# Questions at an Interface: A Minibinder Against an Anti-Sigma Factor Antagonist

The target is an anti-sigma factor antagonist from Pseudonocardia, possibly one domain of a longer protein. Every structure and every effect described here comes from calculation on modelled interfaces; none was measured in an experiment.

Target sequence: MKPAGDELRPDGCEPTAGYPRQEQLIDVRRIDRPDAVVVAVSGAVDILTAPRLRAAVAVALERPDGRPVLVDLTDVKFFGSPGLNVLAESAEQASAKPGFQPLRVVVDSNRPVLRPIELTGYDAILALYHDIEDAVSGKSFN

Starting binder sequence: SDDDDELIELVIRIYFLLRRLAVFVIETGRGIDRVIGLIDRFIRRLEESDNEDVQDFIEHFEHMRRNLIYVRYLLRNQ

The binder is a 78-residue minibinder, and its helices 1 and 3 face the target. On helix 1, I12, Y15, F16 and R19 lie against the target's S81, P82, L119 and T120, with R19 also reaching I47. On helix 3, D53 and D56 form salt bridges with the target's arginines, R115 for both and R111 for D56 alone. Further along, H60 and H63 meet F78, H63 hydrogen-bonds to D46, and N67, Y70 and Y73 cover L48 and Y19. Each candidate below changes the parent sequence, meaning the best design so far.

## 1. F42A

Q: F42 sits on the binder's helix 2 and has no lasting contact with the target. What happens when this large aromatic becomes a small alanine?

A: Computed binding goes up, and F42A joins the parent sequence. A42 does not touch the target either, but the binder settles into a shifted pose. The direct contacts do not explain the gain.

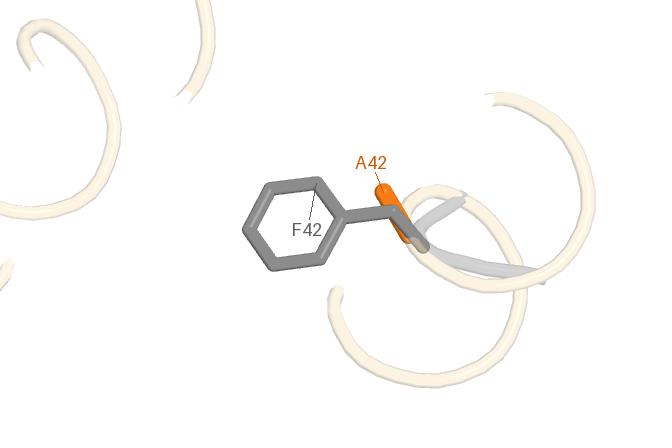
Close-up of F42A, with the old binder laid onto the new pose, the old side chain gray and the new one orange; target residues would be blue, but none is close enough to be drawn. These views use one predicted model apiece and draw its polar contacts as dashes; the text follows the consensus of the predictions, so the two can differ.

## 2. V23K

Q: V23, on helix 1, only grazes the target's I47. How does a long, positively charged lysine fare there?

A: Predicted affinity decreases, so V23 stays. K23 makes a fuller contact with I47, I26 also reaches I47, and Y70 gains P20, while N67 loses D46 and the pose shifts. A likely reason is that a charged side chain is a poor partner for a purely nonpolar isoleucine.

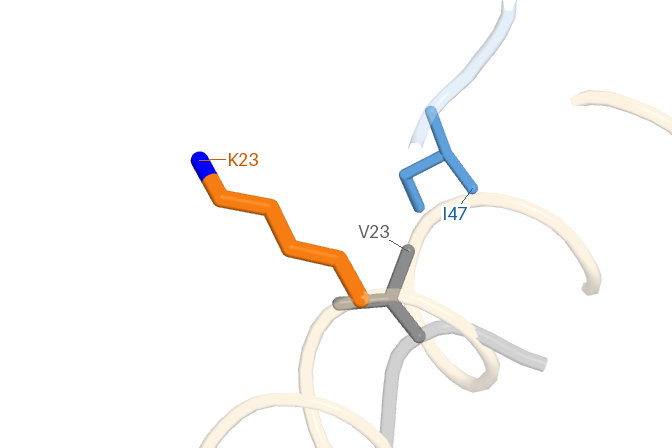
Close-up of V23K, with the target's I47.

## 3. R19T+M64L

Q: R19 on helix 1 touches the target's I47 and P82 and hydrogen-bonds to S81; M64 on helix 3 brushes I47. What if they become threonine and leucine together?

A: The pair is strongly favored by the calculation, a large gain, and both substitutions are carried forward. T19 keeps P82 and the hydrogen bond to S81, and L64 now rests against I47. V23 and I26 reach I47 too, and Y15 hydrogen-bonds to the backbone of S81. Keeping the polar link without a charge beside I47 may help, but the two effects cannot be separated here.

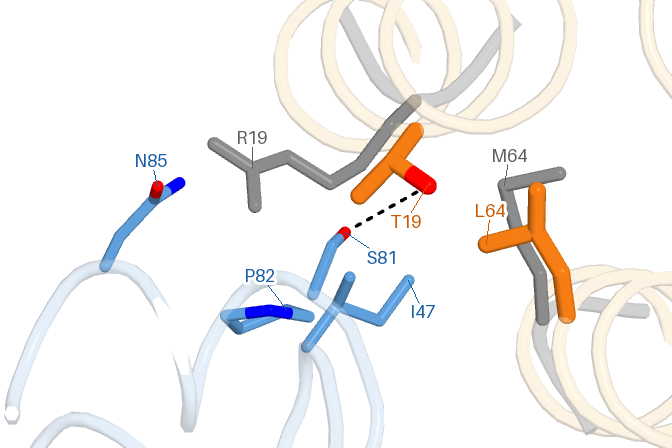
Close-up of R19T+M64L, with the target's I47, S81, P82 and N85.

## 4. Y73M

Q: Y73, near the end of helix 3, lies against the target's Y19. Can a flexible, nonpolar methionine take its place?

A: The substitution is predicted to be tolerated, with no real change, and Y73 stays. M73 still covers Y19, although I12 loses L119 and F16 loses T120. Methionine is probably nonpolar enough to maintain the contact with an aromatic ring.

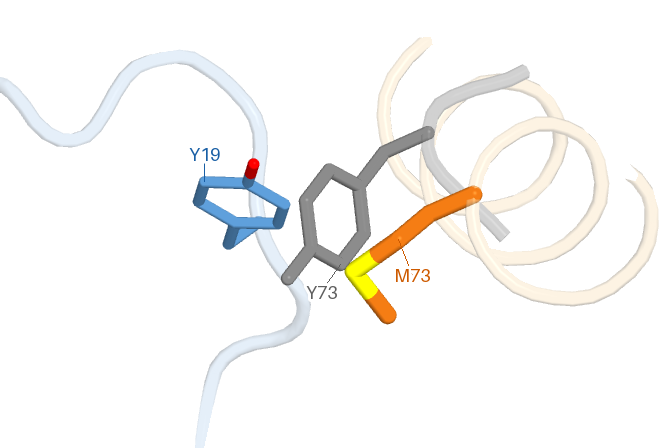
Close-up of Y73M, with the target's Y19.

## 5. N77Y

Q: N77, almost at the binder's C-terminus, has no lasting target contact. Does a tyrosine find something to hold?

A: Computed binding stays level, and the parent sequence is unchanged. Y77 only grazes the target's L8, probably too little contact to matter.

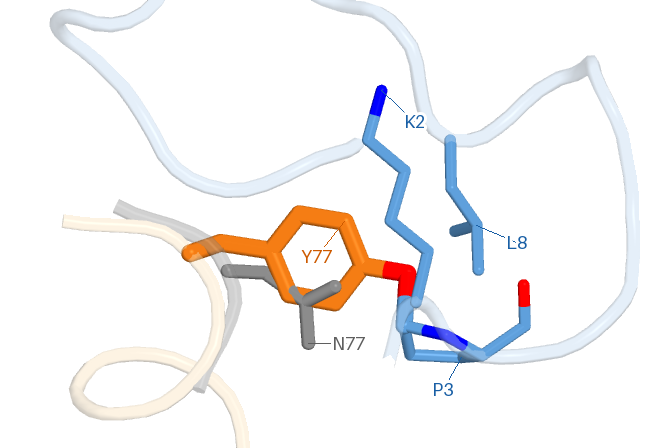
Close-up of N77Y, with the old binder laid onto the new pose and the target's K2, P3 and L8.

## 6. H60E

Q: H60 on helix 3 touches the target's F78 and P116, and its side chain hydrogen-bonds to the backbone of F79. What does a negatively charged glutamate do there?

A: Predicted affinity neither increases nor decreases appreciably, so H60 remains. E60 keeps F78 and P116 but loses the hydrogen bond to F79. The surviving contacts may be enough to hold the level.

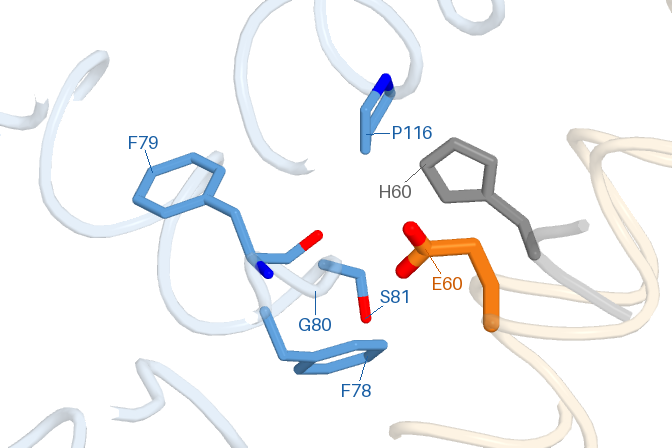
Close-up of H60E, with the target's F78, F79, G80, S81 and P116.

## 7. L74Y

Q: L74 on helix 3 makes no lasting contact with the target. Would a larger, partly polar tyrosine change that?

A: The calculation neither favors nor disfavors it, and L74 is retained. Y74 makes no lasting contact either. Nearby, Y70 gains the target's T16 while Y73 loses Y19, an exchange that may roughly cancel.

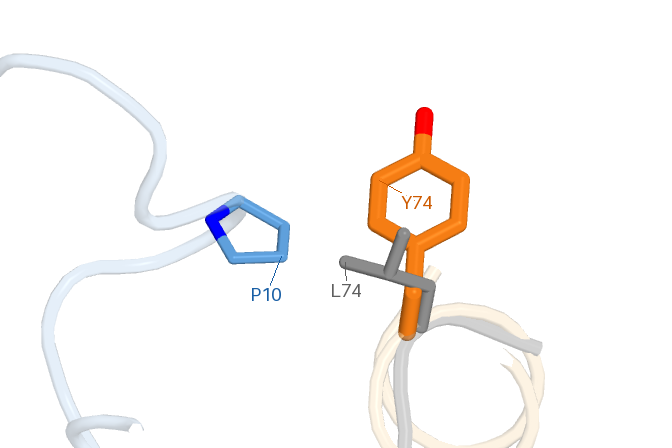
Close-up of L74Y, with the old binder laid onto the new pose and the target's P10.

## 8. H60Q

Q: H60 is again the site, with its contacts to the target's F78 and P116 and its hydrogen bond to the backbone of F79. What if the replacement is glutamine, polar but uncharged?

A: This substitution is predicted to be advantageous, and Q60 enters the parent sequence. It keeps F78 and the hydrogen bond to F79 but gives up P116. Elsewhere F16 gains Y122, F57 gains T120, and I12 loses L119. Q60 preserves the bond that E60 loses, yet H60 made it too, so that bond alone does not explain the gain.

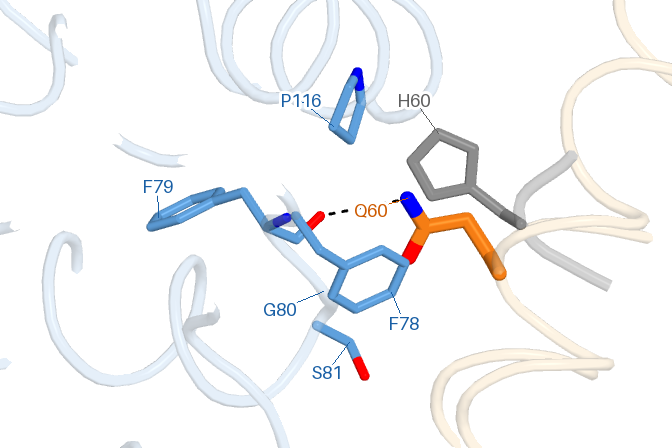
Close-up of H60Q, with the target's F78, F79, G80, S81 and P116.

## 9. L74F

Q: At L74, still without a lasting target contact, does a fully nonpolar aromatic behave differently from tyrosine?

A: No clear change in computed binding follows, and L74 stays. F74 also fails to make a lasting contact, so its added ring probably has little direct influence.

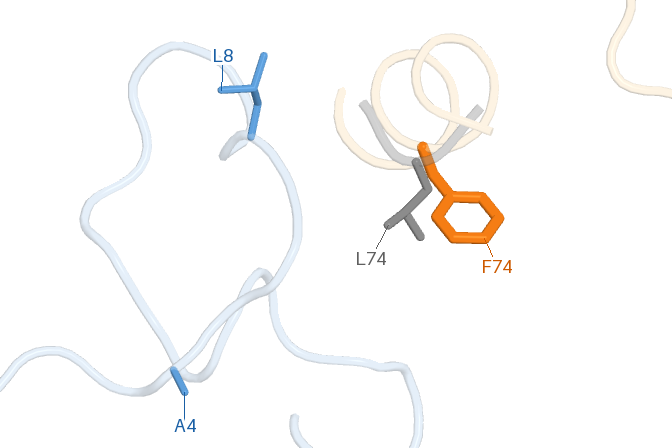
Close-up of L74F, with the target's A4 and L8.

## 10. E27M

Q: E27, toward the end of helix 1, has no lasting contact with the target. Does swapping its negative charge for nonpolar methionine matter?

A: It is predicted to be tolerated, leaving affinity about where it was, and E27 is kept. M27 gains no lasting contact, which fits the flat result.

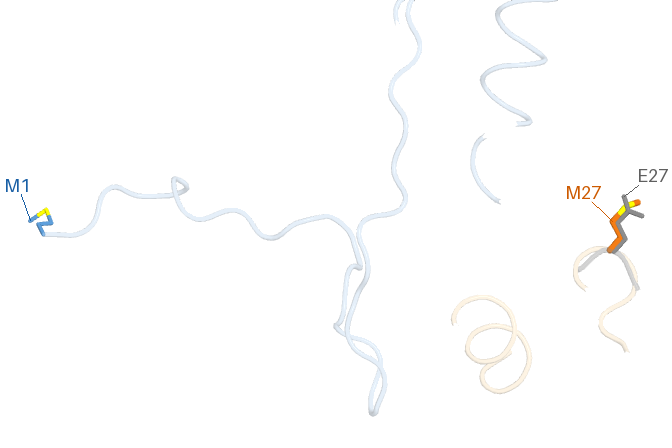
Close-up of E27M, with the target's M1.

## 11. V23I

Q: V23 now rests properly against the target's I47. Is a slightly larger nonpolar side chain any different?

A: Predicted affinity holds steady, and V23 remains in the parent sequence. I23 makes the same contact with I47. The two side chains are chemically so alike that an even result is unsurprising.

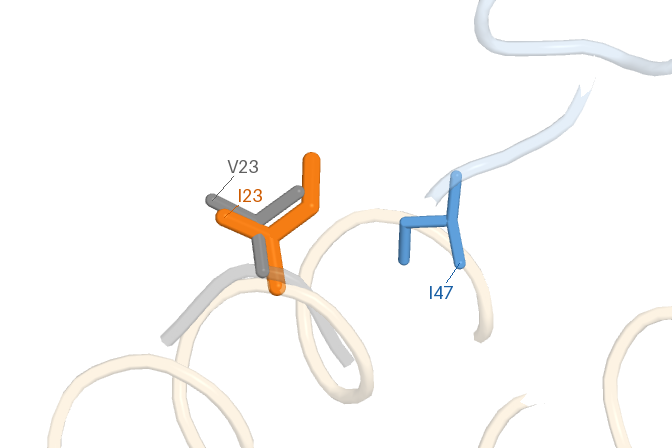
Close-up of V23I, with the target's I47.

## 12. Y15K+V71P

Q: Y15 on helix 1 touches the target's S81 and hydrogen-bonds to its backbone; V71 on helix 3 only brushes L48. What follows when they become lysine and proline together?

A: The pair is predicted to be severely damaging, and neither substitution is kept. K15 still touches and hydrogen-bonds to S81, and P71 meets L48, but the pose shifts. F16 and F57 lose T120, and T19 loses its hydrogen bond to S81. Proline commonly disrupts helices, which may contribute, though the pair does not show which change does the harm.

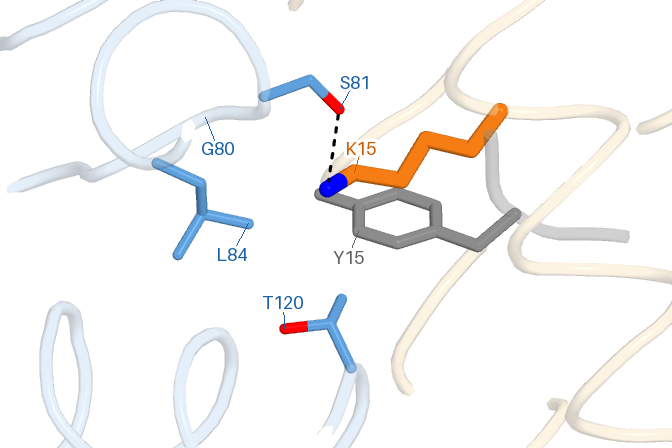
Close-up of Y15K, with the target's G80, S81, L84 and T120.

## 13. H63R

Q: H63 on helix 3 hydrogen-bonds to the target's D46 and also touches F78. Is a positively charged arginine a better match for that aspartate?

A: Computed binding is essentially unchanged, so H63 stays. R63 forms a salt bridge with D46 and keeps F78, while F16 gains N85. One favorable polar link to D46 seems to stand in for another.

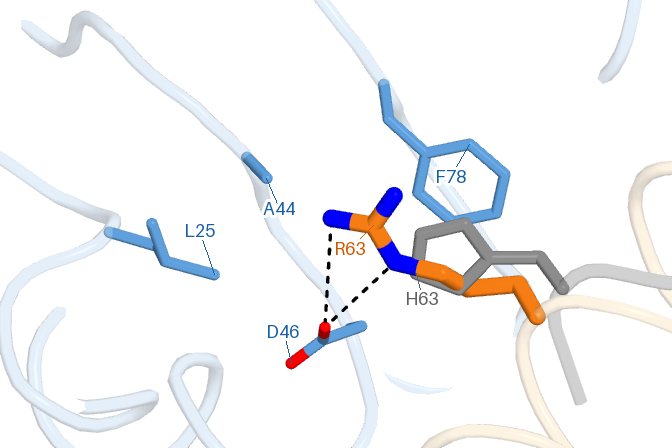
Close-up of H63R, with the target's L25, A44, D46 and F78.

## 14. Y70L

Q: Y70 on helix 3 covers the target's Y19 and L48. How much depends on its aromatic ring?

A: Little, by this calculation: the substitution is tolerated, and Y70 is retained. L70 loses Y19 and only grazes L48, while F16 gains N85. The contacts do not make clear why so visible a loss costs so little.

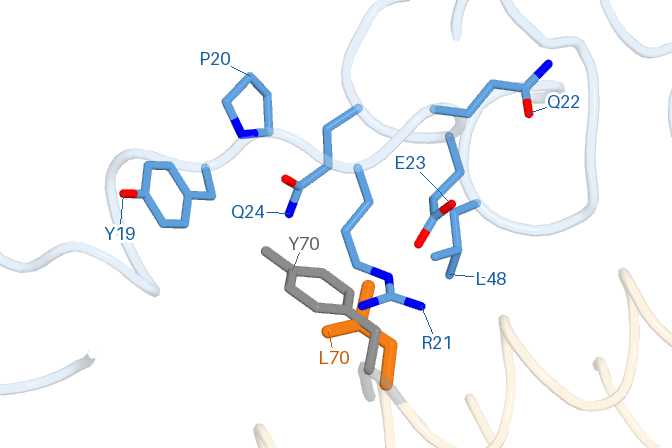
Close-up of Y70L, with the target's Y19, P20, R21, Q22, E23, Q24 and L48.

## 15. V23W+Q60L

Q: V23 rests on the target's I47, while Q60 touches F78 and hydrogen-bonds to the backbone of F79. What if both become larger or more nonpolar, as tryptophan and leucine?

A: The calculation sees no meaningful difference, and the parent sequence keeps V23 and Q60. W23 touches I47 and P51; L60 touches F78 and P116 but cannot make the side-chain hydrogen bond. Extra nonpolar contact may offset that loss, though the separate effects remain unknown.

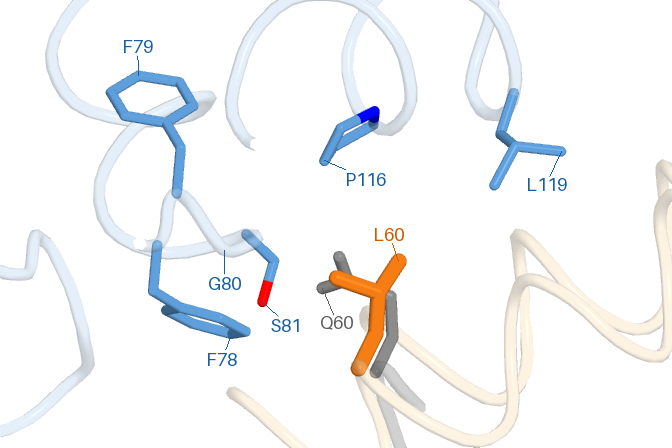
Close-up of Q60L, with the target's F78, F79, G80, S81, P116 and L119.

## 16. I12D

Q: I12, near the start of helix 1, lies against the target's T120. Can a negatively charged aspartate work there?

A: It is disfavored by the calculation, and I12 stays. D12 hardly meets T120, the pose shifts, and F16 loses S81, T120 and Y122, although E59 gains F78. A short, charged side chain probably cannot replace isoleucine's nonpolar contact.

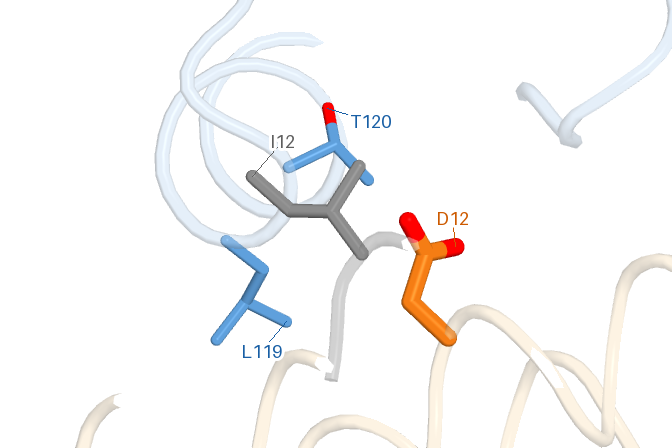
Close-up of I12D, with the target's L119 and T120.

## 17. L75Y

Q: L75 on helix 3 has no lasting contact with the target. Does tyrosine give it a role?

A: Predicted affinity stays about the same, and L75 is kept. Y75 makes no lasting contact, consistent with little direct effect.

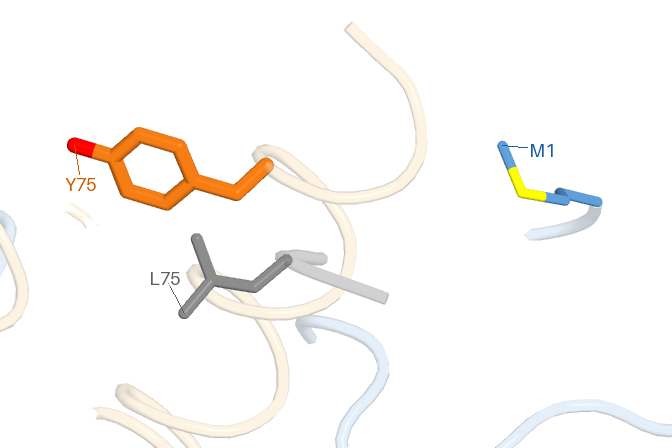
Close-up of L75Y, with the target's M1.

## 18. L64T

Q: L64, which arrived alongside T19, rests against the target's I47. Is that nonpolar contact essential, or will a smaller, polar threonine do?

A: Threonine is predicted to be tolerated, with no clear gain or loss, and L64 stays. T64 only grazes I47, while Y15 gains T120. That new contact may compensate for the weaker one.

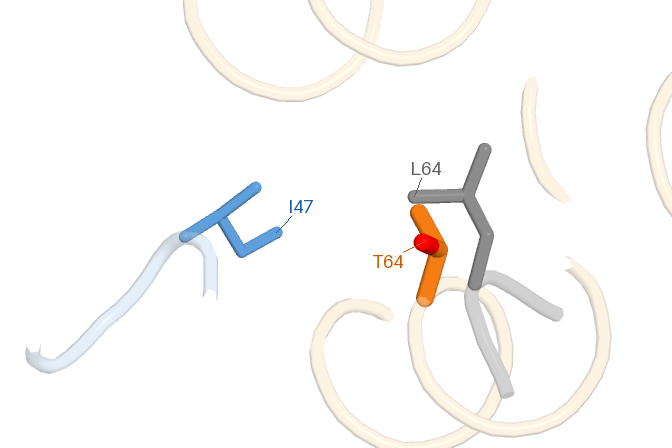
Close-up of L64T, with the target's I47.

## 19. I69Y

Q: I69 on helix 3 touches the target's Y19. What does a tyrosine do in its place?

A: Computed binding shows no appreciable movement, and I69 remains. Y69 has no lasting target contact, but neighboring Y70 gains R21 and hydrogen bonds to E23 and the backbone of Q22. Those polar links may balance the lost contact.

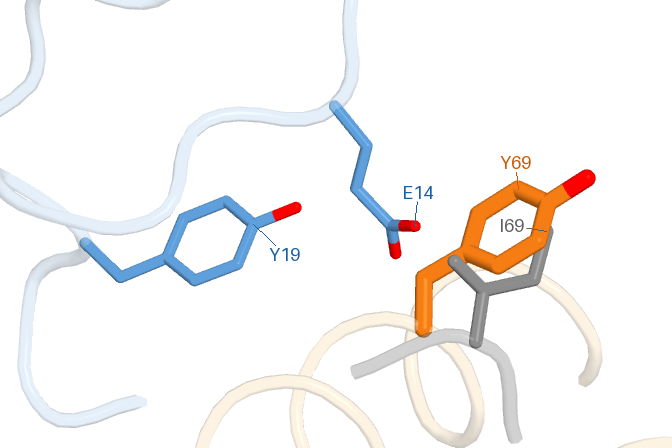
Close-up of I69Y, with the target's E14 and Y19.

## The best design and what this target wants

The overall best is the parent sequence carrying F42A, R19T, M64L and H60Q. Its predicted affinity is far above the starting design's, and its modelled interface is confident.

Final binder sequence: SDDDDELIELVIRIYFLLTRLAVFVIETGRGIDRVIGLIDRAIRRLEESDNEDVQDFIEQFEHLRRNLIYVRYLLRNQ

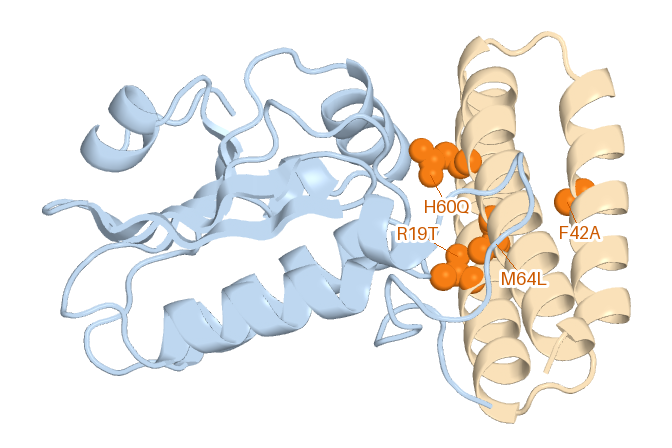
The whole final complex, with the target pale blue, the binder pale orange, and the side chains that differ from the start shown as orange spheres.

On helix 1, the predictions favor a nonpolar residue at 12 facing the target's T120, and aspartate is a poor choice there. F16 spans S81, L84, T120 and Y122, but was never itself changed. At 23, facing I47, valine and isoleucine do equally well and lysine is disfavored. Threonine at 19 links to S81 and belongs to the strongest gain, though it shares that credit with L64.

On helix 3, D53 and D56 pair with the target's R115; this charge match is sensible but untested. Glutamine is the favored choice at 60, beside F78 and F79. Position 63 accepts histidine or arginine opposite D46. Positions 64, 69, 70 and 73 tolerate the single changes tried, so their contacts with I47, Y19 and L48 look adaptable.

Substitutions at 27, 74, 75 and 77 bring little, while F42A shows that a residue without target contact can still matter. The predictions advise against charge facing I47 or T120, and against combining Y15K with V71P, whose separate effects remain unresolved.